# Reading a nanobody interface on a GIN-domain adhesin

## The site

A methionine sits on a short helix of this target, with leucine close by and acidic side chains around it. That mix of oily surface and negative charge is what a binder has to cope with here. The target is an auto-transporter adhesin head GIN domain-containing protein from Bacteroidota, and the sequence shown may be only one domain of it. The binder is a nanobody, which meets the target through three loops, CDR1, CDR2 and CDR3.

Everything said here about structures and outcomes is computed, not measured: likely, but unverified, predictions from a structural model.

Target: MANVDHPNKQGVFEVVSSFAIKRRGEFYFLGQIKEGKLEVDWYLNITLNSSLALTIKVDTIEDIEITGEKSSYKLIISKEDPEMLDLLLGMSIENEYVDVTINGED

Starting nanobody, the first parent sequence: QVQLVEYGGGSVQAGGYLRLSCVASGSTRSVLFMGWYRQAPGKERELVASITILGSTKYADSVKGRFTISRDNAKNTVYLQMNSLKPEDTAVYYCAAKKYSRGRRVYWGQGTQVTVSS

Modelled complex:
């Protein structure tokens, strides 16, 4: 029996920059969809090195329009506890490509 | 999915030291936070120290300068060196791990008793 454990990838999102609003309990990823699509209640899968990965649930998506720009930007919002907000801020995630999946990894 | 086993508890006189360890096993990828909590009788469980996968630490004010948390990511193990122990450090110490996969989960060990006599 072949056991195929590949994530069901639906897209690729480029994180241009990221930040938190701690009193709202929210972390923000600003970026663009580079492949496929991204929907609320789906997941961003961020791999920092071969041994470390984390999964972020997409709670809210806002469209960001910049006058004169042809490209559309998305603001991805995730609800996170204070400890995770501090960790994500410490990672300084920017200029990173992340996979989008319907089901997060276990 | 994640099992935590604490080691190193026991009884010691005030001014003494103990070293706790906690080994995580199972599906430990995405365990980004590990730490120690304690609960004395009649009190709420409180954070003692935590450490992230990146090595960033936090300490309760009552233990700063006396306790040191460290982590061996290859062994999925967190340590708590407890120096200059006081009777008020007496409590059950629980290892905790936070997994940041699809379901945000906090896992707890069974706890280990630390008793500091004067």
């Amino acid at each position: 029996m072949a056991n195929v454990d590949h994530p069901n990838k639906q897209g690729v999102f480029e994180v241009v920059s990221s930040f938190a609003i701690k009193r709202r309990g929210e972390f923000y990823f600003l970026g663009q969809i580079k492949e496929g699509k991204l929907e609320v209640d789906w997941y961003l899968n961020i791999t920092l090195n071969s041994s470390l990965a984390l999964t972020i649930k997409v709670d809210t998506i806002e469209d960001i329009e910049i006058t004169g720009e042809k490209s559309s930007y998305k603001l991805i919002i995730s609800k996170e506890d204070p400890e995770m907000l501090d960790l994500l801020l410490g990672m300084s995630i920017e200029n990173e490509y992340v996979d989008v999946t319907i089901n997060g990894e276990d | 999915q994640v099992q935590l086993v604490e080691y190193g508890g026991g009884s010691v006189q005030a001014g003494g030291y103990l070293r706790l360890s906690c080994v995580a096993s199972g599906s430990t990828r995405s365990v980004l936070f590990m730490g120690w909590y304690r609960q004395a009788p009649g009190k709420e469980r409180e954070l003692v120290a935590s450490i992230t996968i990146l090595g960033s630490t936090k300490y309760a004010d009552s233990v700063k300068g006396r306790f040191t948390i460290s982590r061996d990511n290859a062994k999925n193990t967190v340590y708590l060196q407890m120096n200059s122990l006081k009777p008020e450090d007496t409590a059950v110490y629980y290892c905790a791990a936070k997994k940041y996969s699809r379901g945000r989960r906090v896992y707890w060990g069974q706890g280990t008793q630390v008793t500091v006599s004067s």

Residues are numbered sequentially along each chain. The methionine is Met84, flanked on the target's helix by Glu83 and Leu87. In the starting model, binder residues Leu32, Phe33 and Tyr100 all pack on Met84, while binder Lys98 pairs with target Glu83 and binder Arg104 with target Glu80. Each candidate below is compared with the current parent sequence and takes its place only if it is predicted to bind better.

## The charged flanks

Q: In CDR2, Lys58 forms a salt bridge with target Asp86. In CDR3, Arg102 packs on target Tyr43 and Gly104, pairs with Asp106, and shares a backbone-to-backbone hydrogen bond with Glu105. Tighter or looser binding after Lys58 to Asn and Arg102 to Ile?

A: Neither, really; predicted binding stays about the same, and the parent sequence is kept. Asn58 has no lasting contact with the target, while Ile102 still packs on Tyr43 and Gly104. Two salt bridges disappear, yet the predicted cost is negligible, perhaps because pairs at the flanks contribute little in this model.

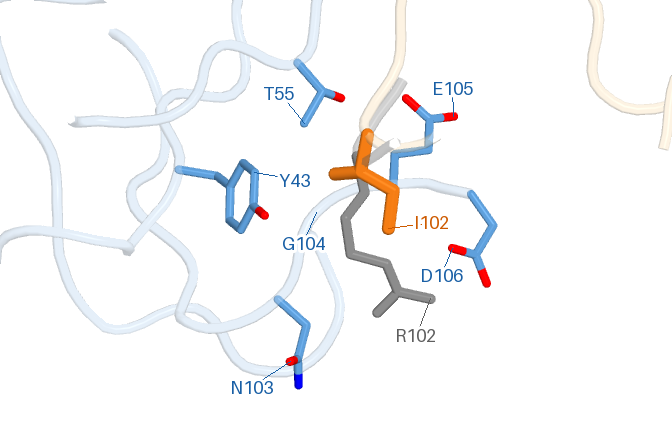
Close-up of Arg102 to Ile, with the old side chain in gray, the new one in orange and target residues including Tyr43, Gly104, Glu105 and Asp106 in blue. Here and below, any dashes link polar atoms that lie close in one sampled model; the description keeps to bonds found in a majority of the models.

## The helix and the loop beside it

Q: Phe33 in CDR1 packs on target Glu83, Met84 and Leu87; Ile53 in CDR2 packs on target Leu52. Identify the impact of the paired replacements Phe33 to Tyr and Ile53 to Leu on the binding strength of this binder.

A: Predicted binding strength decreases, and the parent sequence stays. The model cannot place either new side chain reliably, so there are no contacts to compare. Both replacements are conservative in size and oiliness, and the pair alone does not show which one costs more.

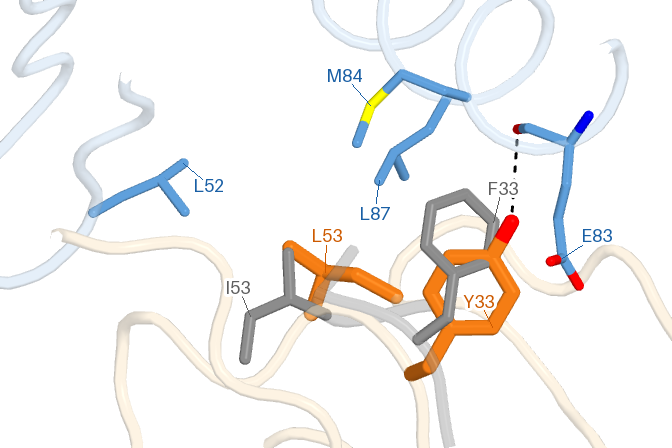
Close-up of Phe33 to Tyr and Ile53 to Leu, with target Leu52, Glu83, Met84 and Leu87.

Q: Now Phe33 to Tyr comes alone, on the same parent sequence, where Phe33 packs on target Glu83, Met84 and Leu87. Explain whether this variant gains or loses affinity for the target compared with the parent.

A: Neither; predicted affinity is conserved, and the parent sequence does not change. Tyr33 still packs on Glu83, but its contacts with Met84 and Leu87 are gone, as is the packing of binder Thr52 on Leu87. Tyrosine keeps the aromatic ring, which may be why it is tolerated. By comparison, Leu53 looks like the likelier burden in the previous pair.

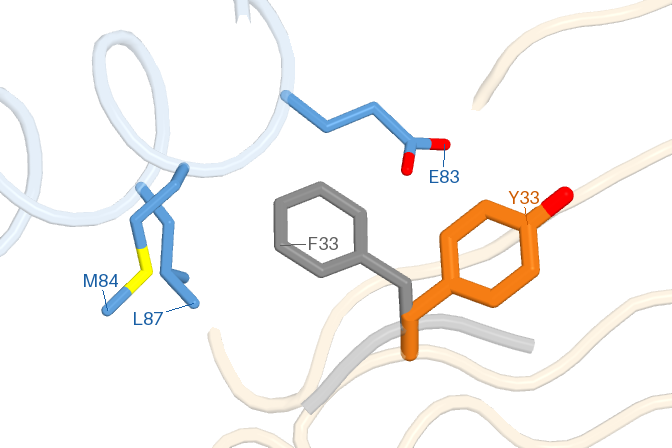
Close-up of Phe33 to Tyr, with target Glu83, Met84 and Leu87.

Q: Two CDR1 residues change together: Ser30, which hydrogen-bonds to the backbone of target Ala53, and Phe33, which packs on target Glu83, Met84 and Leu87. Is binding gained or reduced with Ser30 to Gly and Phe33 to Ser?

A: Gained, according to the model, and this candidate becomes the parent sequence. Gly30 shares a backbone-to-backbone hydrogen bond with Ser51, and Ser33 hydrogen-bonds to Glu83. Elsewhere, binder Arg29 gains a hydrogen bond to Thr47, and Tyr100 now also packs on Leu87. A small polar residue plausibly suits acidic Glu83, but the two replacements cannot be credited separately.

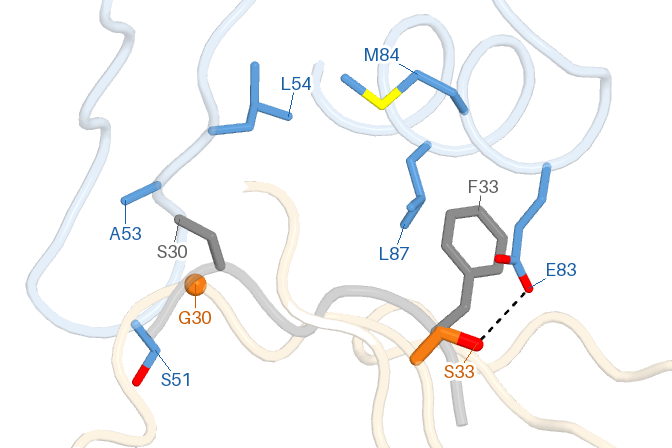
Close-up of Ser30 to Gly and Phe33 to Ser, with target Ser51, Ala53, Leu54, Glu83, Met84 and Leu87.

Q: Leu32 in CDR1 packs on target Leu52, Leu54 and Leu87. Tyr100 in CDR3 packs on target Leu54, Met84 and Leu87, hydrogen-bonds to Glu83, and bonds backbone to backbone with Thr55. Tighter or looser binding after Leu32 to Glu and Tyr100 to Trp?

A: Looser, by a large predicted margin, so the parent sequence holds. Neither new residue settles into a trustworthy position. Glu32 would bring a negative charge to a spot lined with leucines, a likely penalty, though Trp100 may share the blame.

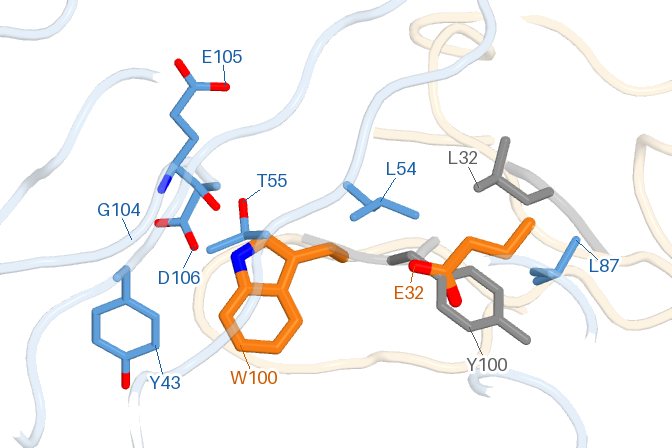
Close-up of Leu32 to Glu and Tyr100 to Trp, laid onto the earlier design's pose, with target residues including Leu54, Thr55 and Leu87.

Q: Ser33 hydrogen-bonds to target Glu83, and Ile53 packs on target Leu52. Identify the impact of Ser33 to Thr with Ile53 to Phe on the binding strength of this binder.

A: Binding strength is predicted to decrease, and the parent sequence is retained. The model is unsure where both new side chains go. Each is bulkier than the one it replaces, so crowding is a reasonable guess, but the two effects cannot be separated.

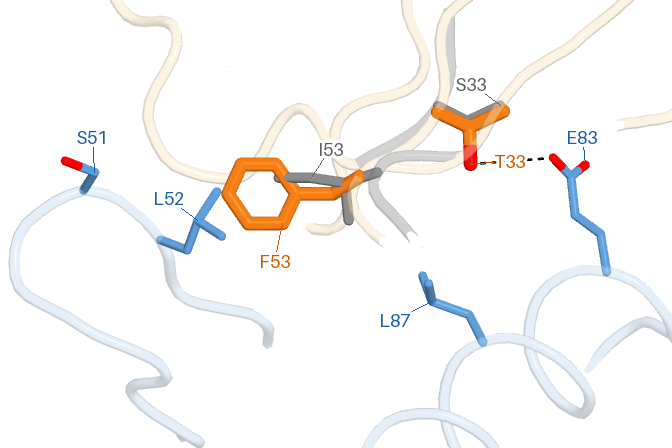
Close-up of Ser33 to Thr and Ile53 to Phe, with target Ser51, Leu52, Glu83 and Leu87.

## CDR3 and the acidic edge

Q: Gly103 in CDR3 makes no lasting contact with the target in the parent model. Explain whether the Gly103 to Ser variant gains or loses affinity for the target compared with the parent sequence.

A: It gains affinity in the prediction and becomes the new parent sequence. Ser103 hydrogen-bonds to target Asp106 through both its side chain and its backbone, and the backbone of neighbouring Arg102 also bonds to Asp106. With only one replacement made, the gain belongs to it. Serine probably helps by offering a polar group to an acidic partner.

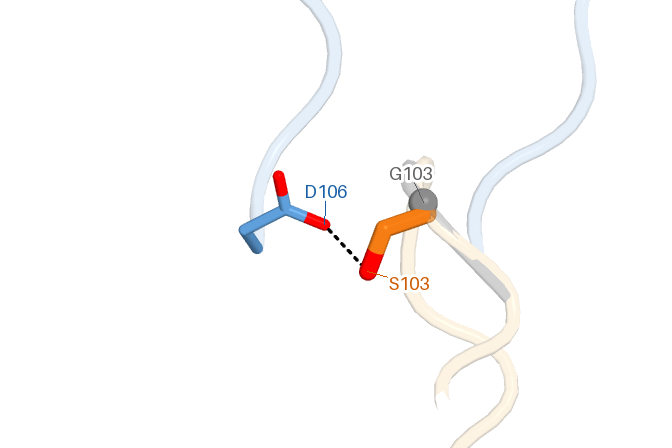
Close-up of Gly103 to Ser, with target Asp106.

Q: Arg29 in CDR1 hydrogen-bonds to target Thr47 and packs on Ser50 and Ala53. Tyr100 packs on target Leu54, Met84 and Leu87, hydrogen-bonds to Glu83, and bonds backbone to backbone with Thr55. Is binding gained or reduced with Arg29 to Trp and Tyr100 to Arg?

A: Reduced, and the predicted loss is large; the parent sequence remains. Neither replacement has a dependable pose. Arg100 could attract Glu83 by charge, but it lacks the aromatic ring that covers Leu54, Met84 and Leu87, which may matter more.

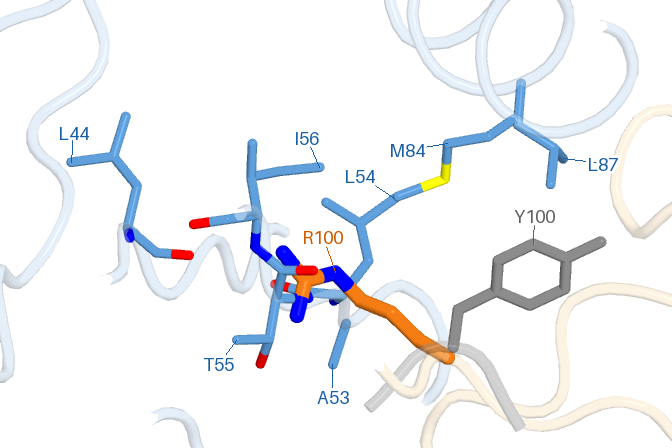
Close-up of Tyr100 to Arg, laid onto the earlier design's pose, with target residues including Leu54, Thr55, Met84 and Leu87.

Q: Lys98, at the start of CDR3, forms a salt bridge with target Asp81 in the current parent model. Tighter or looser binding after Lys98 to Ser?

A: Looser, and far so by prediction; the parent sequence is unchanged. The position of Ser98 is uncertain. Because this replacement stands alone, the loss can be assigned to it, and the likely reason is simple: serine has no positive charge to offer an acidic partner.

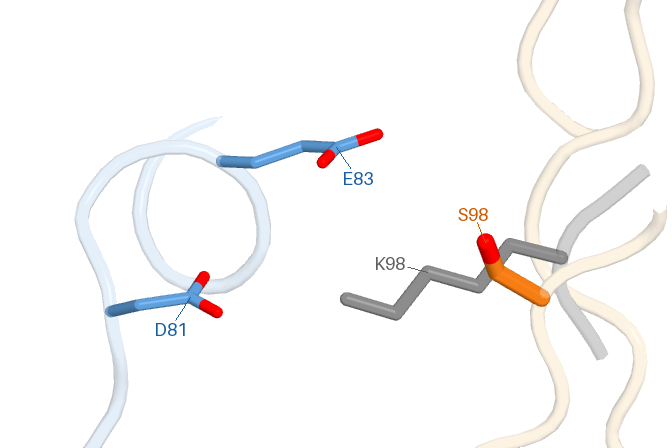
Close-up of Lys98 to Ser, with target Asp81 and Glu83.

## Where the loops meet

Q: Gly30 shares a backbone-to-backbone hydrogen bond with target Ser51, and Leu54 in CDR2 packs on target Leu87 and Gly90. Identify the impact of Gly30 to Leu with Leu54 to Thr on the binding strength of this binder.

A: Predicted binding strength drops sharply, and the parent sequence stands. No reliable contacts emerge for either residue. Thr54 is smaller and more polar than leucine, so it probably covers Leu87 less well, while Leu30 adds bulk where there was none. Their shares of the loss are unknown.

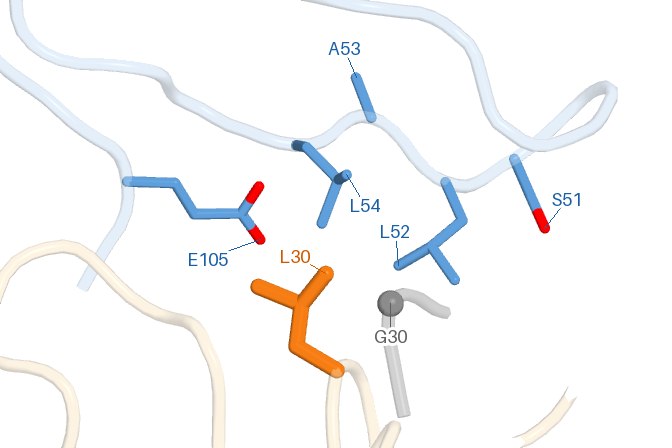
Close-up of Gly30 to Leu, with target residues including Ser51, Leu52, Ala53 and Leu54.

Q: Ile53 packs on target Leu52, and Ser103 hydrogen-bonds to target Asp106 through side chain and backbone. Explain whether the variant with Ile53 to Arg and Ser103 to Arg gains or loses affinity for the target compared with the parent.

A: It loses a great deal of affinity in the prediction, so the parent sequence carries on. Neither arginine is placed with confidence. Arg53 puts a charge where an oily side chain met Leu52, a plausible cost. Arg103 should suit Asp106 by charge alone, so its part in the result is unexplained.

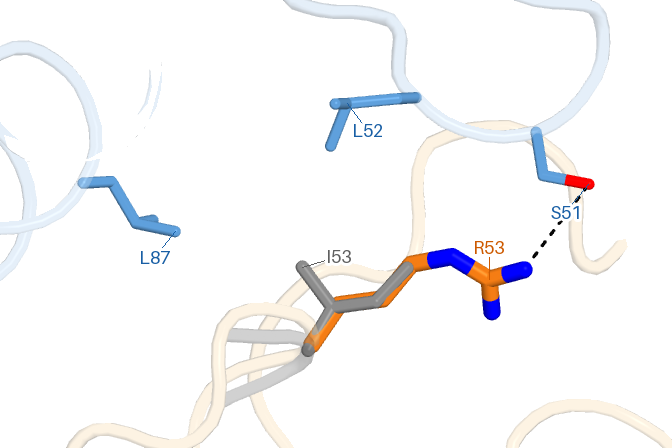
Close-up of Ile53 to Arg, with target Ser51, Leu52 and Leu87.

Q: Leu54 packs on target Leu87 and Gly90. Tyr100 packs on target Leu54, Met84 and Leu87, and hydrogen-bonds to Glu83 and, through its backbone, to the backbone of Thr55. Is binding gained or reduced with Leu54 to Glu and Tyr100 to Ala?

A: Reduced, again heavily in the model's estimate, with the parent sequence kept. Both new residues lack a convincing pose. The pair swaps two large contact-making side chains for a charged one and a very small one, which likely leaves the oily patch poorly covered.

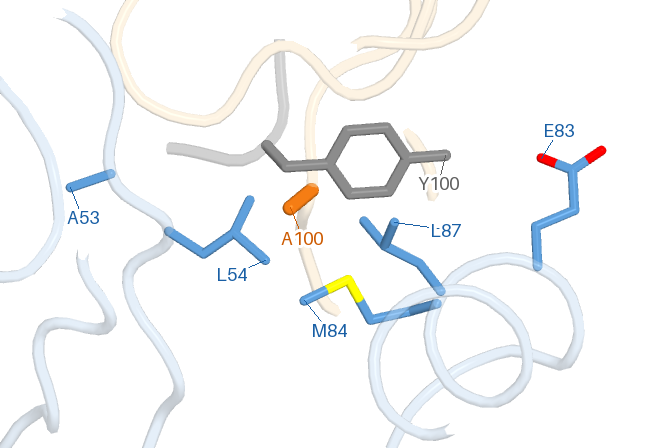
Close-up of Tyr100 to Ala, with target Ala53, Leu54, Glu83, Met84 and Leu87.

Q: Ile53 packs on target Leu52. Arg104 in CDR3 forms a salt bridge with target Glu80 and hydrogen-bonds to the backbone of Thr55. Tighter or looser binding after Ile53 to Leu and Arg104 to His?

A: Much looser, the model predicts, and the parent sequence persists. It gives no firm placement for Leu53 or His104. Histidine is shorter than arginine and less reliably charged, so a weakened pairing with Glu80 is a fair suspicion, though Leu53 may contribute.

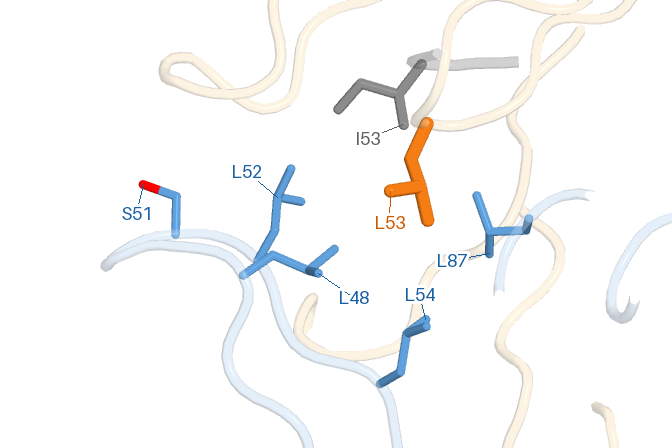
Close-up of Ile53 to Leu, with target residues including Ser51, Leu52 and Leu87.

Q: Gly30 bonds backbone to backbone with target Ser51, and Thr52 in CDR2 packs on target Glu83 and Leu87. Identify the impact of Gly30 to Ile with Thr52 to Ile on the binding strength of this binder.

A: Binding strength is predicted to decrease greatly, leaving the parent sequence in place. The poses of both isoleucines are unclear. Added bulk at position 30 is one possible cause; the loss of threonine's polar group near Glu83 is another.

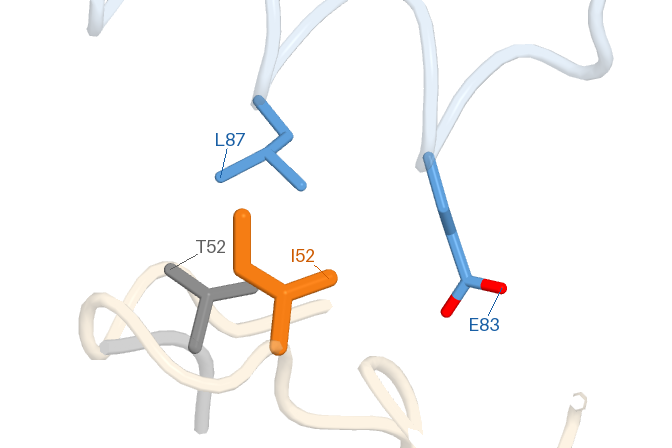
Close-up of Thr52 to Ile, with target Glu83 and Leu87.

## The strand surface and the helix

Q: Ser101 in CDR3 packs on target Asp106 and hydrogen-bonds to it. Explain whether the Ser101 to Phe variant gains or loses affinity for the target compared with the parent sequence.

A: It gains affinity, by prediction, and becomes the parent sequence. Phe101 leaves Asp106 and packs on Ala53 and Leu54, on a strand of the target. Nearby, Lys98 trades Asp81 for Glu83, and the backbone of Arg102 bonds to Thr55 but no longer to Glu105. The replacement is alone, so the gain is its own, probably because a large aromatic ring covers oily surface that serine cannot.

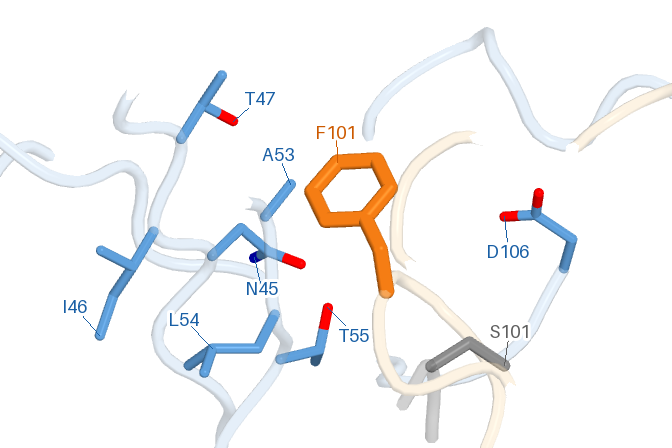
Close-up of Ser101 to Phe, with target residues including Ala53, Leu54, Thr55 and Asp106.

Q: Ser33 hydrogen-bonds to target Glu83, while Thr57 in CDR2 makes no steady contact with the target. Is binding gained or reduced with Ser33 to Phe and Thr57 to Pro?

A: Gained, in the model's judgment, and this candidate becomes the parent sequence. Phe33 packs on Glu83, Met84 and Leu87. Leu32 reaches Met91 and Lys58 pairs with Glu83, while Tyr100 gives up its hydrogen bond to Glu83 and its packing on Leu87. Phenylalanine's oily ring plausibly suits Met84 and Leu87, but Pro57 touches nothing, so the contacts do not reveal what it adds.

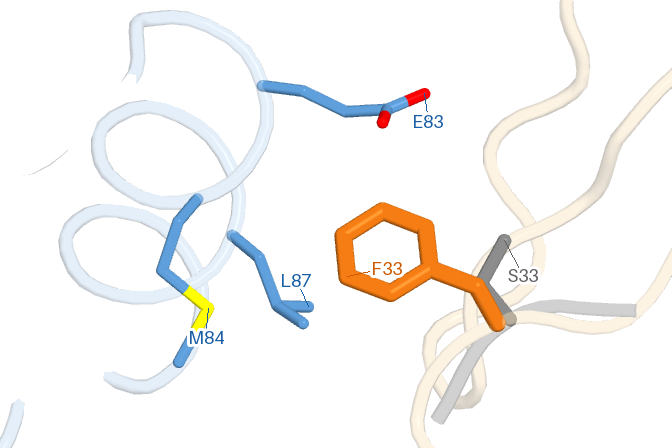
Close-up of Ser33 to Phe, with target Glu83, Met84 and Leu87.

## The full complex

The last parent sequence is the best design overall, predicted to bind far better than the starting one. It differs from the start by Ser30 to Gly, Thr57 to Pro, Ser101 to Phe and Gly103 to Ser; position 33 is back to phenylalanine.

Final nanobody: QVQLVEYGGGSVQAGGYLRLSCVASGSTRGVLFMGWYRQAPGKERELVASITILGSPKYADSVKGRFTISRDNAKNTVYLQMNSLKPEDTAVYYCAAKKYFRSRRVYWGQGTQVTVSS

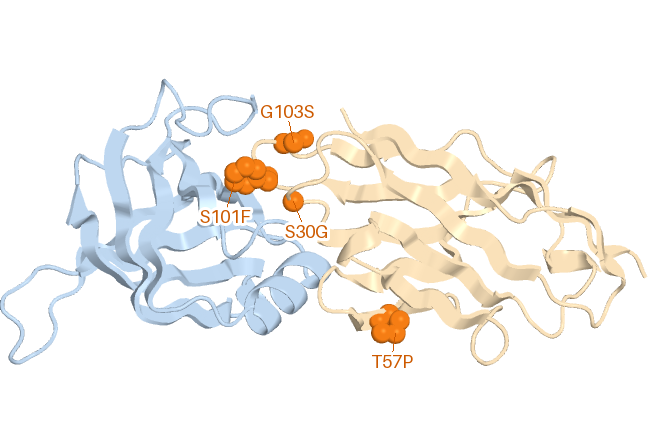
The whole final complex, with the target in pale blue, the binder in pale orange and the side chains that differ from the start as orange spheres.

## What this target wants from a binder

The predictions favor an oily centre held by positive charges. Leu32, Leu54 and Tyr100 cover the target's leucines and Met84, and every candidate that alters them is predicted to do far worse, though always with two replacements at once. Phe101 extends that cover to Ala53 and Leu54, with clearer support because it was tried alone.

Lys98 is the best-supported charge: it needs an acidic partner, Glu83 or Asp81, and serine is no substitute. Arg104, facing Glu80, looks worth keeping, on less certain evidence. Arg102 makes many contacts in the final model, yet losing it along with Lys58 cost nothing noticeable at the start, so its value is open.

Position 30 appears to favor glycine over bulky side chains, and position 53 favors isoleucine over leucine, phenylalanine or arginine, again from paired replacements. Position 103 gains from serine over glycine. Position 33 is more forgiving: phenylalanine, tyrosine and serine each appear in candidates that hold or improve predicted binding, so its best choice seems to depend on its neighbours.

What the predictions advise against is negative charge facing the leucines, small side chains where Tyr100 sits, and the loss of Lys98.